# Side-chain swaps in a minibinder against a Ferrimonas Hpt domain

The target is an Hpt domain-containing protein from Ferrimonas.

Target sequence: MGQQGVIMAGVMDKDKIAQLAQDAGEDMLPMLLEVFLEELVHSQQELAQAGSAELAPVAHKIKGSAATFGASALYNASGTLESVAKGIEVGDPGILKHECLEIIQRTLQIYKSEFNIGQ

Starting binder sequence: EEEREASEEELDKFIKLLAGLVDRVKKHKDDDDDDDDIDALLAFVKALFKVFLRMIREFREASDPDDRRELLEMIRRYFERIFAIVDRYLSQ

Backbone model:
Amino acid sequence: MGQQGVIMAGVMDKDKIAQLAQDAGEDMLPMLLEVFLEELVHSQQELAQAGSAELAPVAHKIKGSAATFGASALYNASGTLESVAKGIEVGDPGILKHECLEIIQRTLQIYKSEFNIGQ
Amino acid sequence: EEEREASEEELDKFIKLLAGLVDRVKKHKDDDDDDDDIDALLAFVKALFKVFLRMIREFREASDPDDRRELLEMIRRYFERIFAIVDRYLSQ
């Protein structure tokens, strides 16, 4: 049972994207989103290849980018992965890494579709 | 040839000035250790700088003179906009 509005709100915070456009100008938003998505593709590769020592710094980088661009599900997943990788929270870093990779893929699909990027 | 050298010199100056601006935001963050908003500002400014560097790369790769002129004008306009955005935030 899917709820389209809830699914997009859980992955994409449109209010933060609107604020980004207001701050940078509507004409800069497409280029900023392209930078974000290219960073995510790069980060997806980095995270997939990351050993235990790399998990926290890679997750931290993903978390910062997700915060800026309103990628709420990715922000939460990468934040949890960072905390577990640092030993601040209890959890399985392998499971959380896999979940973060899946959320990156879903975020890429939603942002490309919503903003018609790469199509 | 001389027009290419002049535009490259101008772009190098812009890169240095924006890199310095990123450093100013970074130093502002180090001085204000309880401001999560400044962390978000740093990430935003870094994204703006990456967009700017991509515009420069496109300018350097373009061969059509009209395309190069349009790209250079866009680069100049966005340099001033990025500087104004960050200066406004740091002046609060």
């Amino acid at each position: 049972m899917g709820q389209q509005g809830v699914i997009m709100a859980g992955v994409m915070d449109k209010d933060k994207i609107a604020q980004l456009a207001q701050d940078a100008g509507e004409d800069m938003l497409p280029m900023l989103l392209e930078v974000f998505l290219e960073e995510l593709v790069h980060s997806q590769q980095e995270l997939a290849q990351a050993g235990s020592a790399e998990l926290a710094p890679v997750a931290h980088k993903i978390k910062g980018s997700a915060a800026t661009f309103g990628a709420s599900a990715l922000y939460n997943a990468s934040g949890t992965l960072e905390s577990v990788a640092k030993g601040i929270e209890v959890g399985d870093p392998g499971i959380l890494k896999h979940e973060c990779l899946e959320i990156i893929q879903r975020t890429l699909q939603i942002y490309k579709s919503e903003f018609n990027i790469g199509q | 040839e001389e027009e290419r050298e002049a535009s490259e010199e101008e772009l190098d100056k812009f890169i240095k000035l924006l890199a310095g601006l990123v450093d100013r935001v970074k130093k502002h963050k180090d001085d204000d250790d309880d401001d999560d908003d400044i962390d978000a500002l740093l990430a935003f400014v870094k994204a703006l700088f990456k967009v700017f560097l991509r515009m420069i790369r496109e300018f350097r790769e373009a061969s059509d003179p009209d395309d190069r002129r349009e790209l250079l004008e866009m680069i100049r306009r966005y340099f001033e906009r990025i500087f104004a955005i960050v200066d406004r935030y740091l002046s609060q």

All structures here are computed, and every statement about binding rests on a prediction of the interface rather than a measurement.

## The contact face of helix 2

The first trial makes the swap A47T in the binder, and predicted affinity decreases. Ala47, on the binder's second helix, rests against the target's Phe69. Threonine adds a branch and a hydroxyl at this nonpolar contact, but the variant cannot be placed reliably on the target, so the cause is unclear. The starting design remains the parent sequence, the one on which the next swap is made.

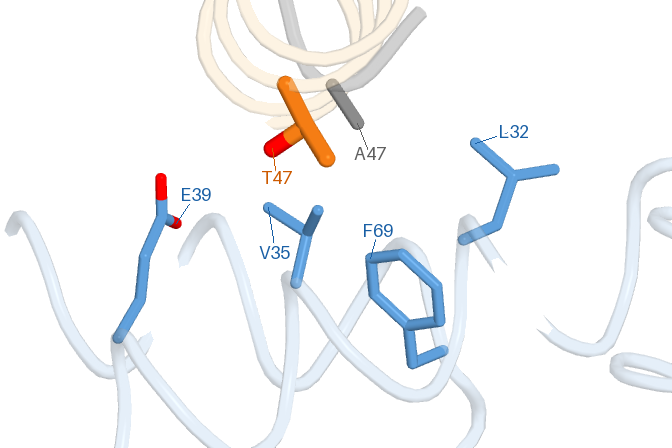
A47T beside the target's Leu32, Val35, Glu39 and Phe69, with the old side chain in gray, the new one in orange and target residues in blue. Dashes in these pictures mark polar contacts in a single prediction; some don't hold up in repeat predictions, and the text doesn't count them.

With A43L, predicted affinity decreases sharply. The binder's Ala43 only grazes the target's Gly64 and Thr68, and a longer nonpolar side chain could in principle close that gap. Leucine instead leaves the binding position uncertain, perhaps because its shape suits this surface poorly. The parent sequence keeps alanine.

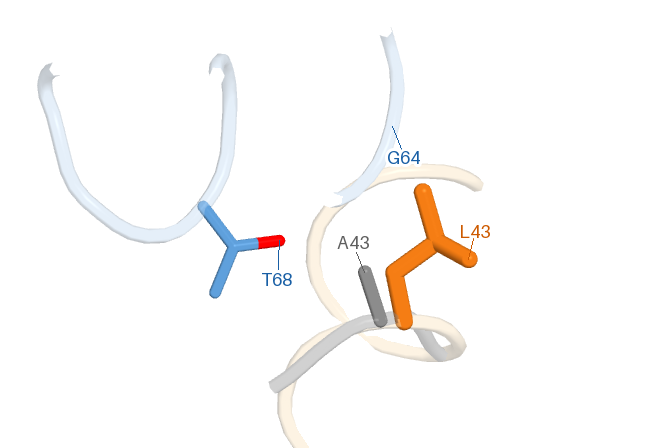
A43L near the target's Gly64 and Thr68.

The swap R54L lowers predicted affinity and is discarded. The binder's Arg54 forms a salt bridge with the target's Glu38, which uncharged leucine cannot reproduce. No dependable complex emerges, and the missing charge pair is a plausible reason.

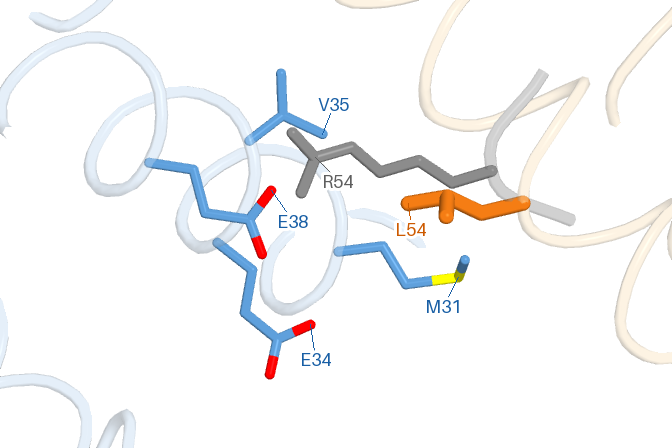
R54L with the target's Met31, Glu34, Val35 and Glu38.

## Helices 2 and 3 together

The fourth trial combines F44V, A47R, Y78T and Y89P, and predicted affinity decreases. In the parent sequence, Phe44 covers the target's Leu20, Asp23, Ala24 and Thr68, while Ala47 meets its Phe69. On the binder's helix 3, Tyr78 hydrogen-bonds to the target's Asp27 and lies against its Met28, and Tyr89 hydrogen-bonds to its Asp23. The swaps remove aromatic rings, bring charge to a nonpolar contact and put proline in a helix. Any of these could contribute, the variant's placement is doubtful, and none is kept.

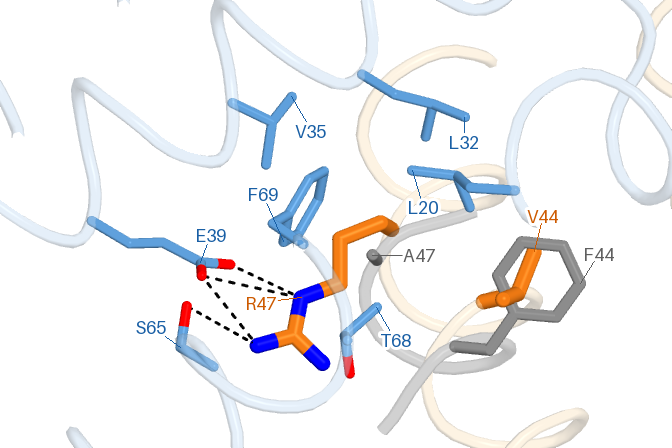
A47R and F44V among the target's Leu20, Leu32, Val35, Thr68 and Phe69.

For L48F, M55L and R81I together, the decrease in predicted affinity is large. The binder's Leu48 and Met55 ordinarily touch the target's Leu32 and Met31, respectively. Its Arg81 lies against the target's Ala24, hydrogen-bonds to that residue's backbone and pairs with the target's Asp27. Isoleucine can supply neither polar interaction, although the reshaped nonpolar residues may also matter. The model finds no convincing arrangement, and the set is dropped.

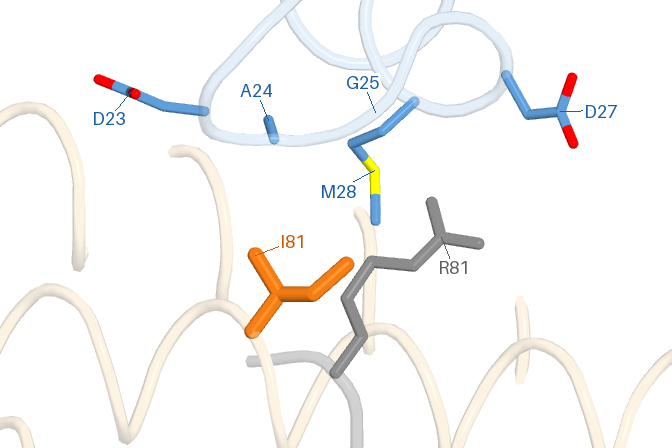
R81I beside the target's Asp23, Ala24, Gly25 and Asp27.

Combining A43Y, R54P, R81A and R88Q also decreases predicted affinity steeply. The binder gives up the arginines that pair with the target's Glu38 and Asp27, along with Arg88, which skims the target's Asp23. It also takes on a bulky ring near the target's Gly64 and a proline likely to disturb helix 2. Without a trustworthy complex these effects cannot be separated, and the parent sequence stands.

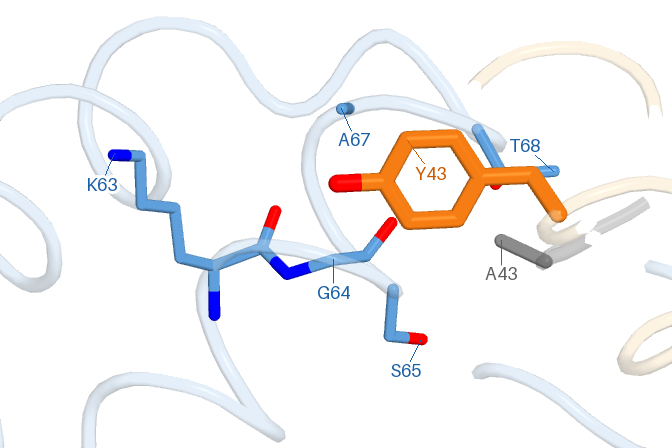
A43Y, with the variant laid onto the earlier design's pose, near the target's Gly64, Ser65, Ala67 and Thr68.

## Position 54 and its neighbors

The seventh trial, R54Y, produces a large decrease in predicted affinity and is set aside. Tyrosine can donate a hydrogen bond, but lacks the charge with which the binder's Arg54 engages the target's Glu38. Here too the binding position is unresolved. Taken with the leucine result, this suggests that position 54 needs a positive charge more than it needs bulk.

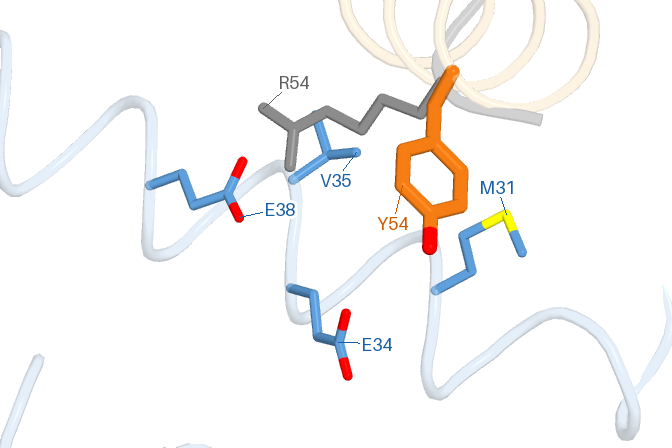
R54Y with the target's Met31, Glu34, Val35 and Glu38.

Under L48E, V51L, R54N and R81H, predicted affinity decreases greatly. The binder's Val51 sits among the target's Met28, Met31, Leu32 and Val35, and its Leu48 shares that Leu32. Glutamate would be costly to bury in so greasy a patch, and leucine may crowd it. Asparagine and histidine are also poor substitutes for the arginines that reach the target's Glu38 and Asp27. These remain inferences, since the variant has no reliable pose, and the parent sequence is unchanged.

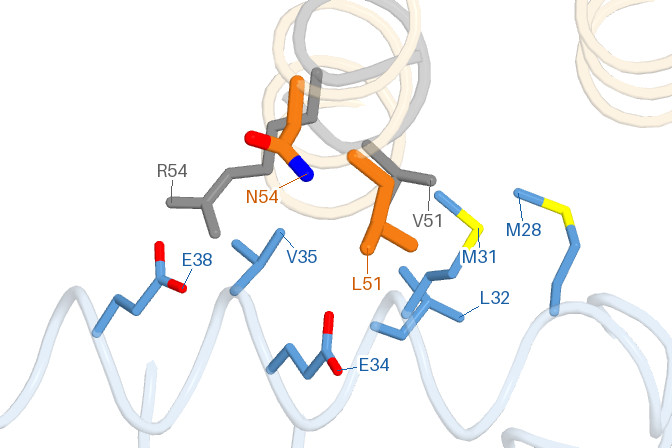
V51L and R54N, with the variant laid onto the earlier design's pose, near the target's Met28, Met31, Leu32, Val35 and Glu38.

## The surfaces around the target's Thr68 and Leu20

The ninth trial makes A43I, and predicted affinity increases. Where alanine made only glancing contact, the binder's Ile43 fits against the target's Gly64, Ser65 and Thr68. The gain comes even though the binder's Phe44 loses the target's Thr68 and its Ala47 loses the target's Phe69. Leucine is the same size and fared much worse, so shape probably matters: isoleucine branches nearer the backbone, which may suit the shallow surface at a glycine. This variant becomes the parent sequence.

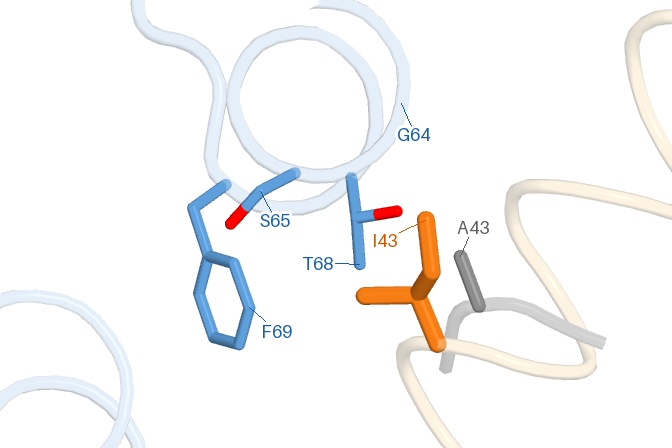
A43I with the target's Gly64, Ser65, Thr68 and Phe69.

With F44L, L48I and I85K, predicted affinity decreases markedly. At binder position 44, leucine keeps the target's Leu20 but loses its Ala24. At position 48, isoleucine keeps the target's Met28 but loses its Leu32. Lys85 replaces a faint contact with hydrogen bonds to the backbone of the target's Gln22 and Asp23. Those bonds may not compensate for the thinner nonpolar contact, though no swap is isolated. The set is not adopted.

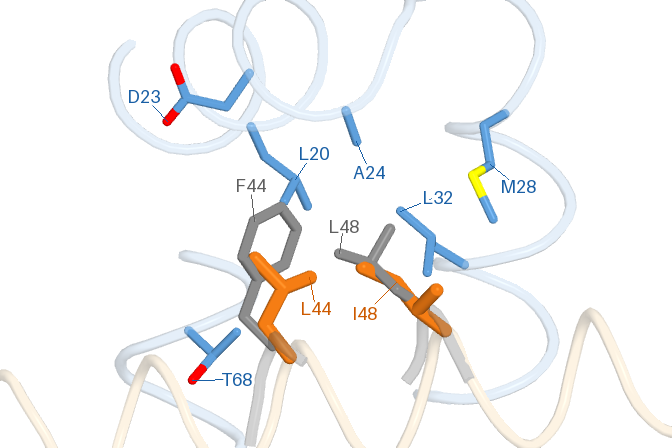
F44L and L48I near the target's Leu20, Ala24, Met28 and Leu32.

## The loop at the target's Asp27

R81N brings a decrease in predicted affinity. The binder's Arg81 reaches both the backbone of the target's Ala24 and the carboxylate of its Asp27, whereas short, neutral asparagine merely brushes that Ala24. Length and charge both appear useful here, and the parent sequence retains arginine.

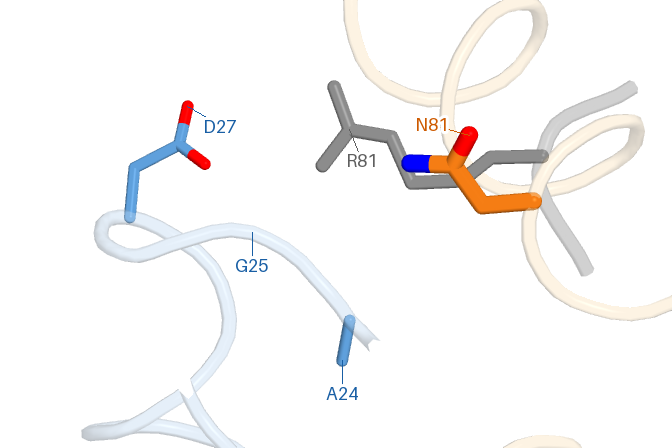
R81N beside the target's Ala24, Gly25 and Asp27.

Predicted affinity also decreases with Y78R. The binder's Tyr78 hydrogen-bonds to the target's Asp27 and lays its ring against that residue and the neighboring Met28. Arg78 keeps the methionine contact and forms a salt bridge with the aspartate, but the binder's Arg81 loses its own bridge to it. The new arginine seems to displace an existing charge pair while sacrificing the ring, so tyrosine stays.

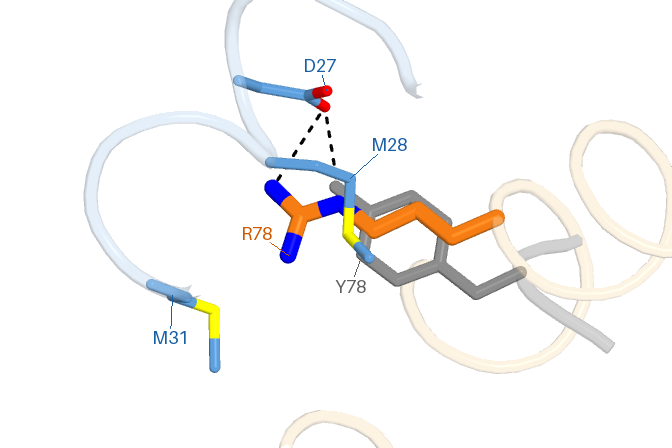
Y78R with the target's Asp27, Met28 and Met31.

## The nonpolar center and its flanks

The thirteenth trial joins A40Q, F44L, L48M and I85V, and predicted affinity increases. The binder's Gln40 extends over the target's Ala67 and Thr68, where alanine scarcely reached. Leu44 keeps the target's Leu20 and exchanges its Ala24 for its Leu32, while Met48 moves from the target's Met28 and Leu32 to that vacated Ala24. Val85 settles against the target's Asp23. Elsewhere, the binder's Met55 and Met74 gain contact with the target's Met28, and its Arg81 with the target's Ala24.

F44L also appeared in the tenth trial with the opposite result, so its value cannot be judged apart from its companions. Flexible methionine may complement it better than isoleucine does. All four swaps enter the parent sequence.

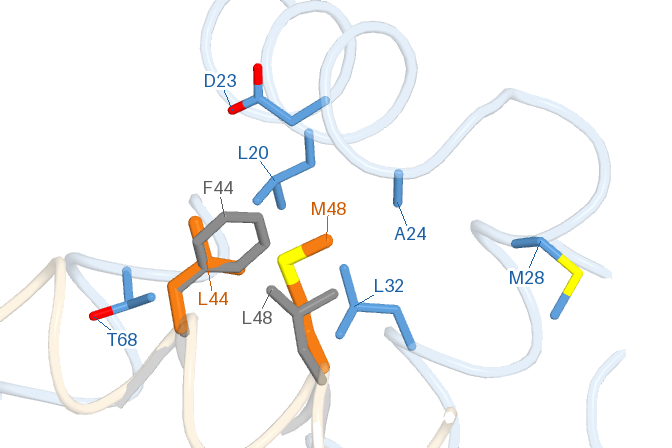
F44L and L48M near the target's Leu20, Ala24, Met28 and Leu32.

A large decrease in predicted affinity follows I43P. Of the target's Gly64, Ser65 and Thr68, proline retains only the glycine, and it probably strains helix 2 as well. The binder's Leu44 and Met74 lose the target's Leu32 and Met28, respectively. New hydrogen bonds, from the binder's Gln40 to the target's Thr68 and from its Tyr89 to the target's Asp23, do not appear to offset this. Isoleucine is retained.

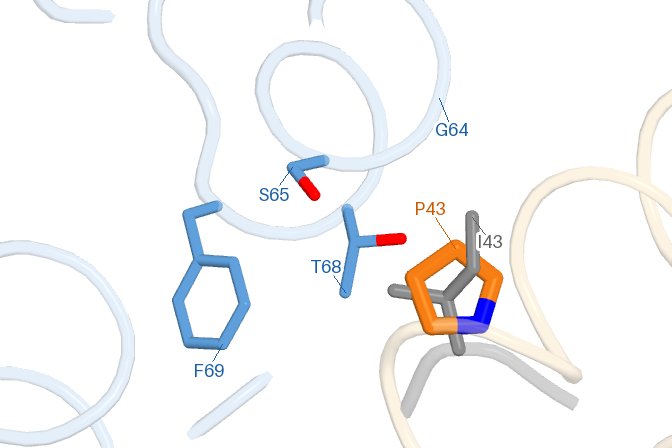
I43P with the target's Gly64, Ser65, Thr68 and Phe69.

When A47T, F52V and E58M are made together, predicted affinity increases. The binder's Thr47 keeps alanine's contact with the target's Phe69 and adds its Leu32 and Val35. The binder's Met48 regains the target's Met28 and Leu32, and its Lys50 lies against the target's Glu39, although its Met55 and Met74 withdraw from that Met28. Positions 52 and 58 make no consistent target contact before or after, so any effect of theirs is presumably indirect.

A47T alone was unfavorable in the starting design. The repacked surroundings may now accommodate it, or the other swaps may account for the gain. The three are carried forward in the parent sequence.

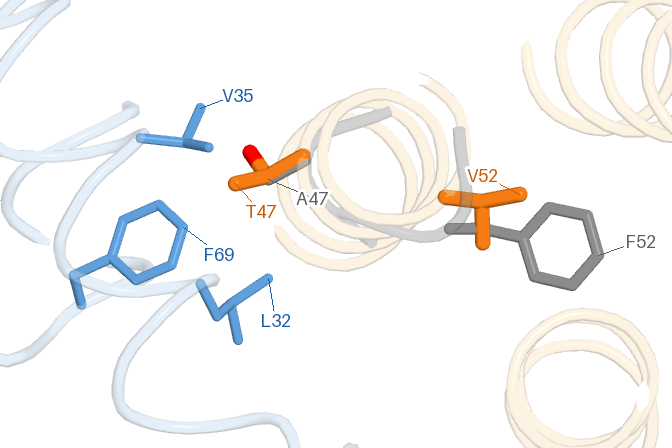
A47T and F52V, shown with the target's Leu32, Val35 and Phe69.

V51A decreases predicted affinity sharply. The binder's Val51 touches the target's Met28, Met31 and Leu32, but alanine reaches only Met31, probably leaving a hollow in the nonpolar center. The binder's Gln40, Leu44 and Arg54 also lose the target's Thr68, Leu32 and Val35, respectively. Arg54 gains a salt bridge with the target's Glu34, apparently to little avail. Valine stays.

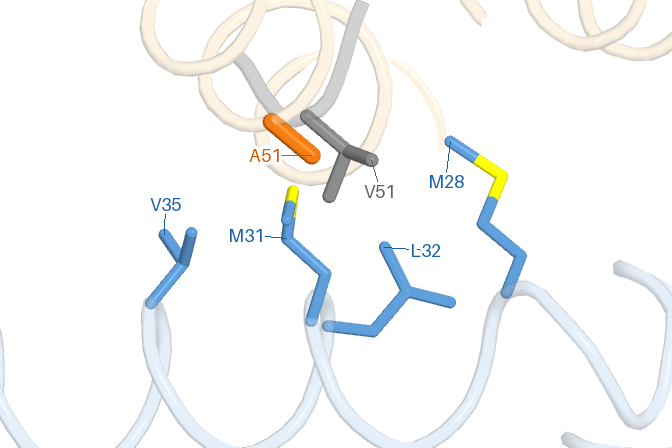
V51A among the target's Met28, Met31, Leu32 and Val35.

## The charged rim

The seventeenth trial makes R77K, R81N and V85K, and predicted affinity decreases. The binder's Arg77 and Arg81 pair with the target's Asp27, whereas Lys77 only grazes it and Asn81 only skims the target's Asp23 to Gly25. The binder's Tyr78 loses its hydrogen bond to that Asp27, and its Met48 loses the target's Met28 and Leu32. Lys85 gains a salt bridge with the target's Asp23, and some nonpolar contacts form elsewhere. The weakened hold on the loop probably outweighs these gains, consistent with R81N alone, and the swaps are discarded.

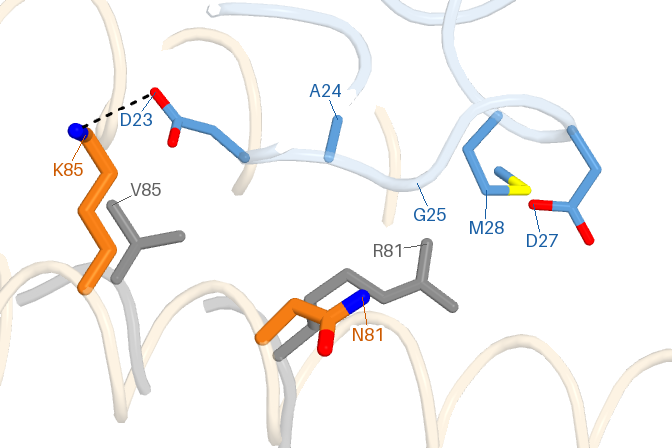
R81N and V85K beside the target's Asp23, Ala24, Gly25 and Asp27.

With Q40E, V51L and R81Y, predicted affinity decreases steeply. The binder's Glu40 turns a hydrogen bond with the target's Lys16 into a salt bridge but loses the target's Thr68. Leu51 trades the target's Met28 for its Val35, and nearby contacts rearrange, with the binder's Leu44 losing the target's Leu32. Tyr81 lies on the target's Gly25 without arginine's bonds to its Ala24 and Asp27. That loss echoes earlier trials, although it is not isolated here. The parent sequence is kept.

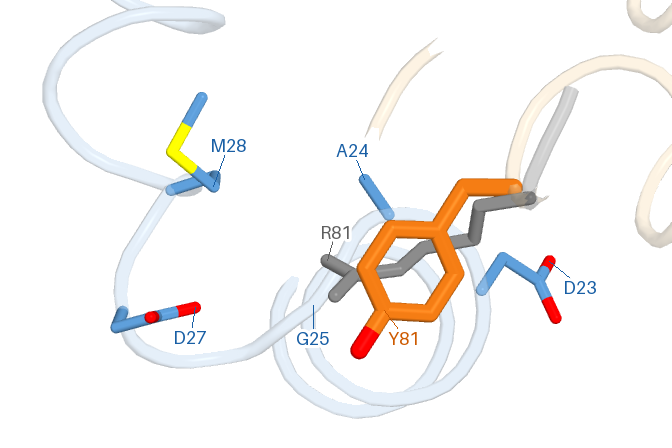
R81Y beside the target's Asp23, Ala24, Gly25 and Asp27.

## The interface as a whole

The best design comes from the fifteenth trial and carries A40Q, A43I, F44L, A47T, L48M, F52V, E58M and I85V. Its predicted affinity is far higher than that of the starting design, and its interface is modelled with confidence.

Final binder sequence: EEEREASEEELDKFIKLLAGLVDRVKKHKDDDDDDDDIDQLLILVKTMFKVVLRMIRMFREASDPDDRRELLEMIRRYFERIFAVVDRYLSQ

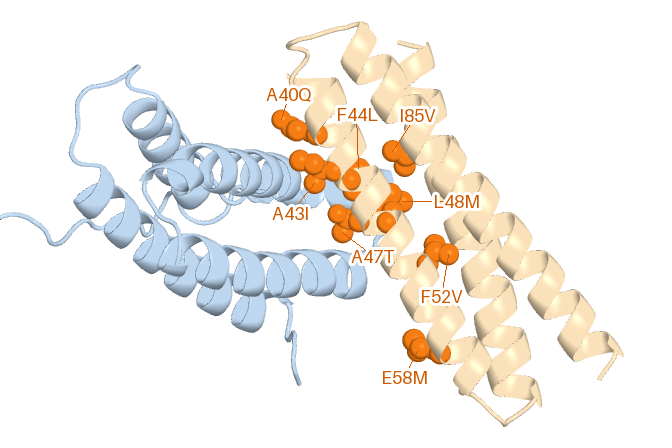
The final complex, with the target in pale blue, the binder in pale orange and the side chains that differ from the start as orange spheres.

The predictions favor a closely fitted, largely nonpolar face on the binder's helix 2. Ile43 covers the target's Gly64, Ser65 and Thr68, where leucine and proline do poorly. Val51 fits among the target's Met28, Met31 and Leu32, where alanine appears too small. Leu44, Thr47, Met48 and Met55 complete the face, which extends to the target's Leu20, Ala24, Val35 and Phe69. The swaps at 44, 47 and 48 are supported only in combination.

Around this center, the predictions favor long, positive side chains facing the target's acids. The binder's Arg54 pairs with the target's Glu38, Lys50 with its Glu39, Arg88 with its Asp23, and Arg77 and Arg81 with its Asp27. The binder's Tyr78 adds a ring and a hydroxyl at that Asp27, and its Gln40 hydrogen-bonds to the target's Lys16. The changes to avoid, on these predictions, are replacing Arg54 or Arg81, putting proline in the contact helices, and gaining a salt bridge at the expense of established contacts.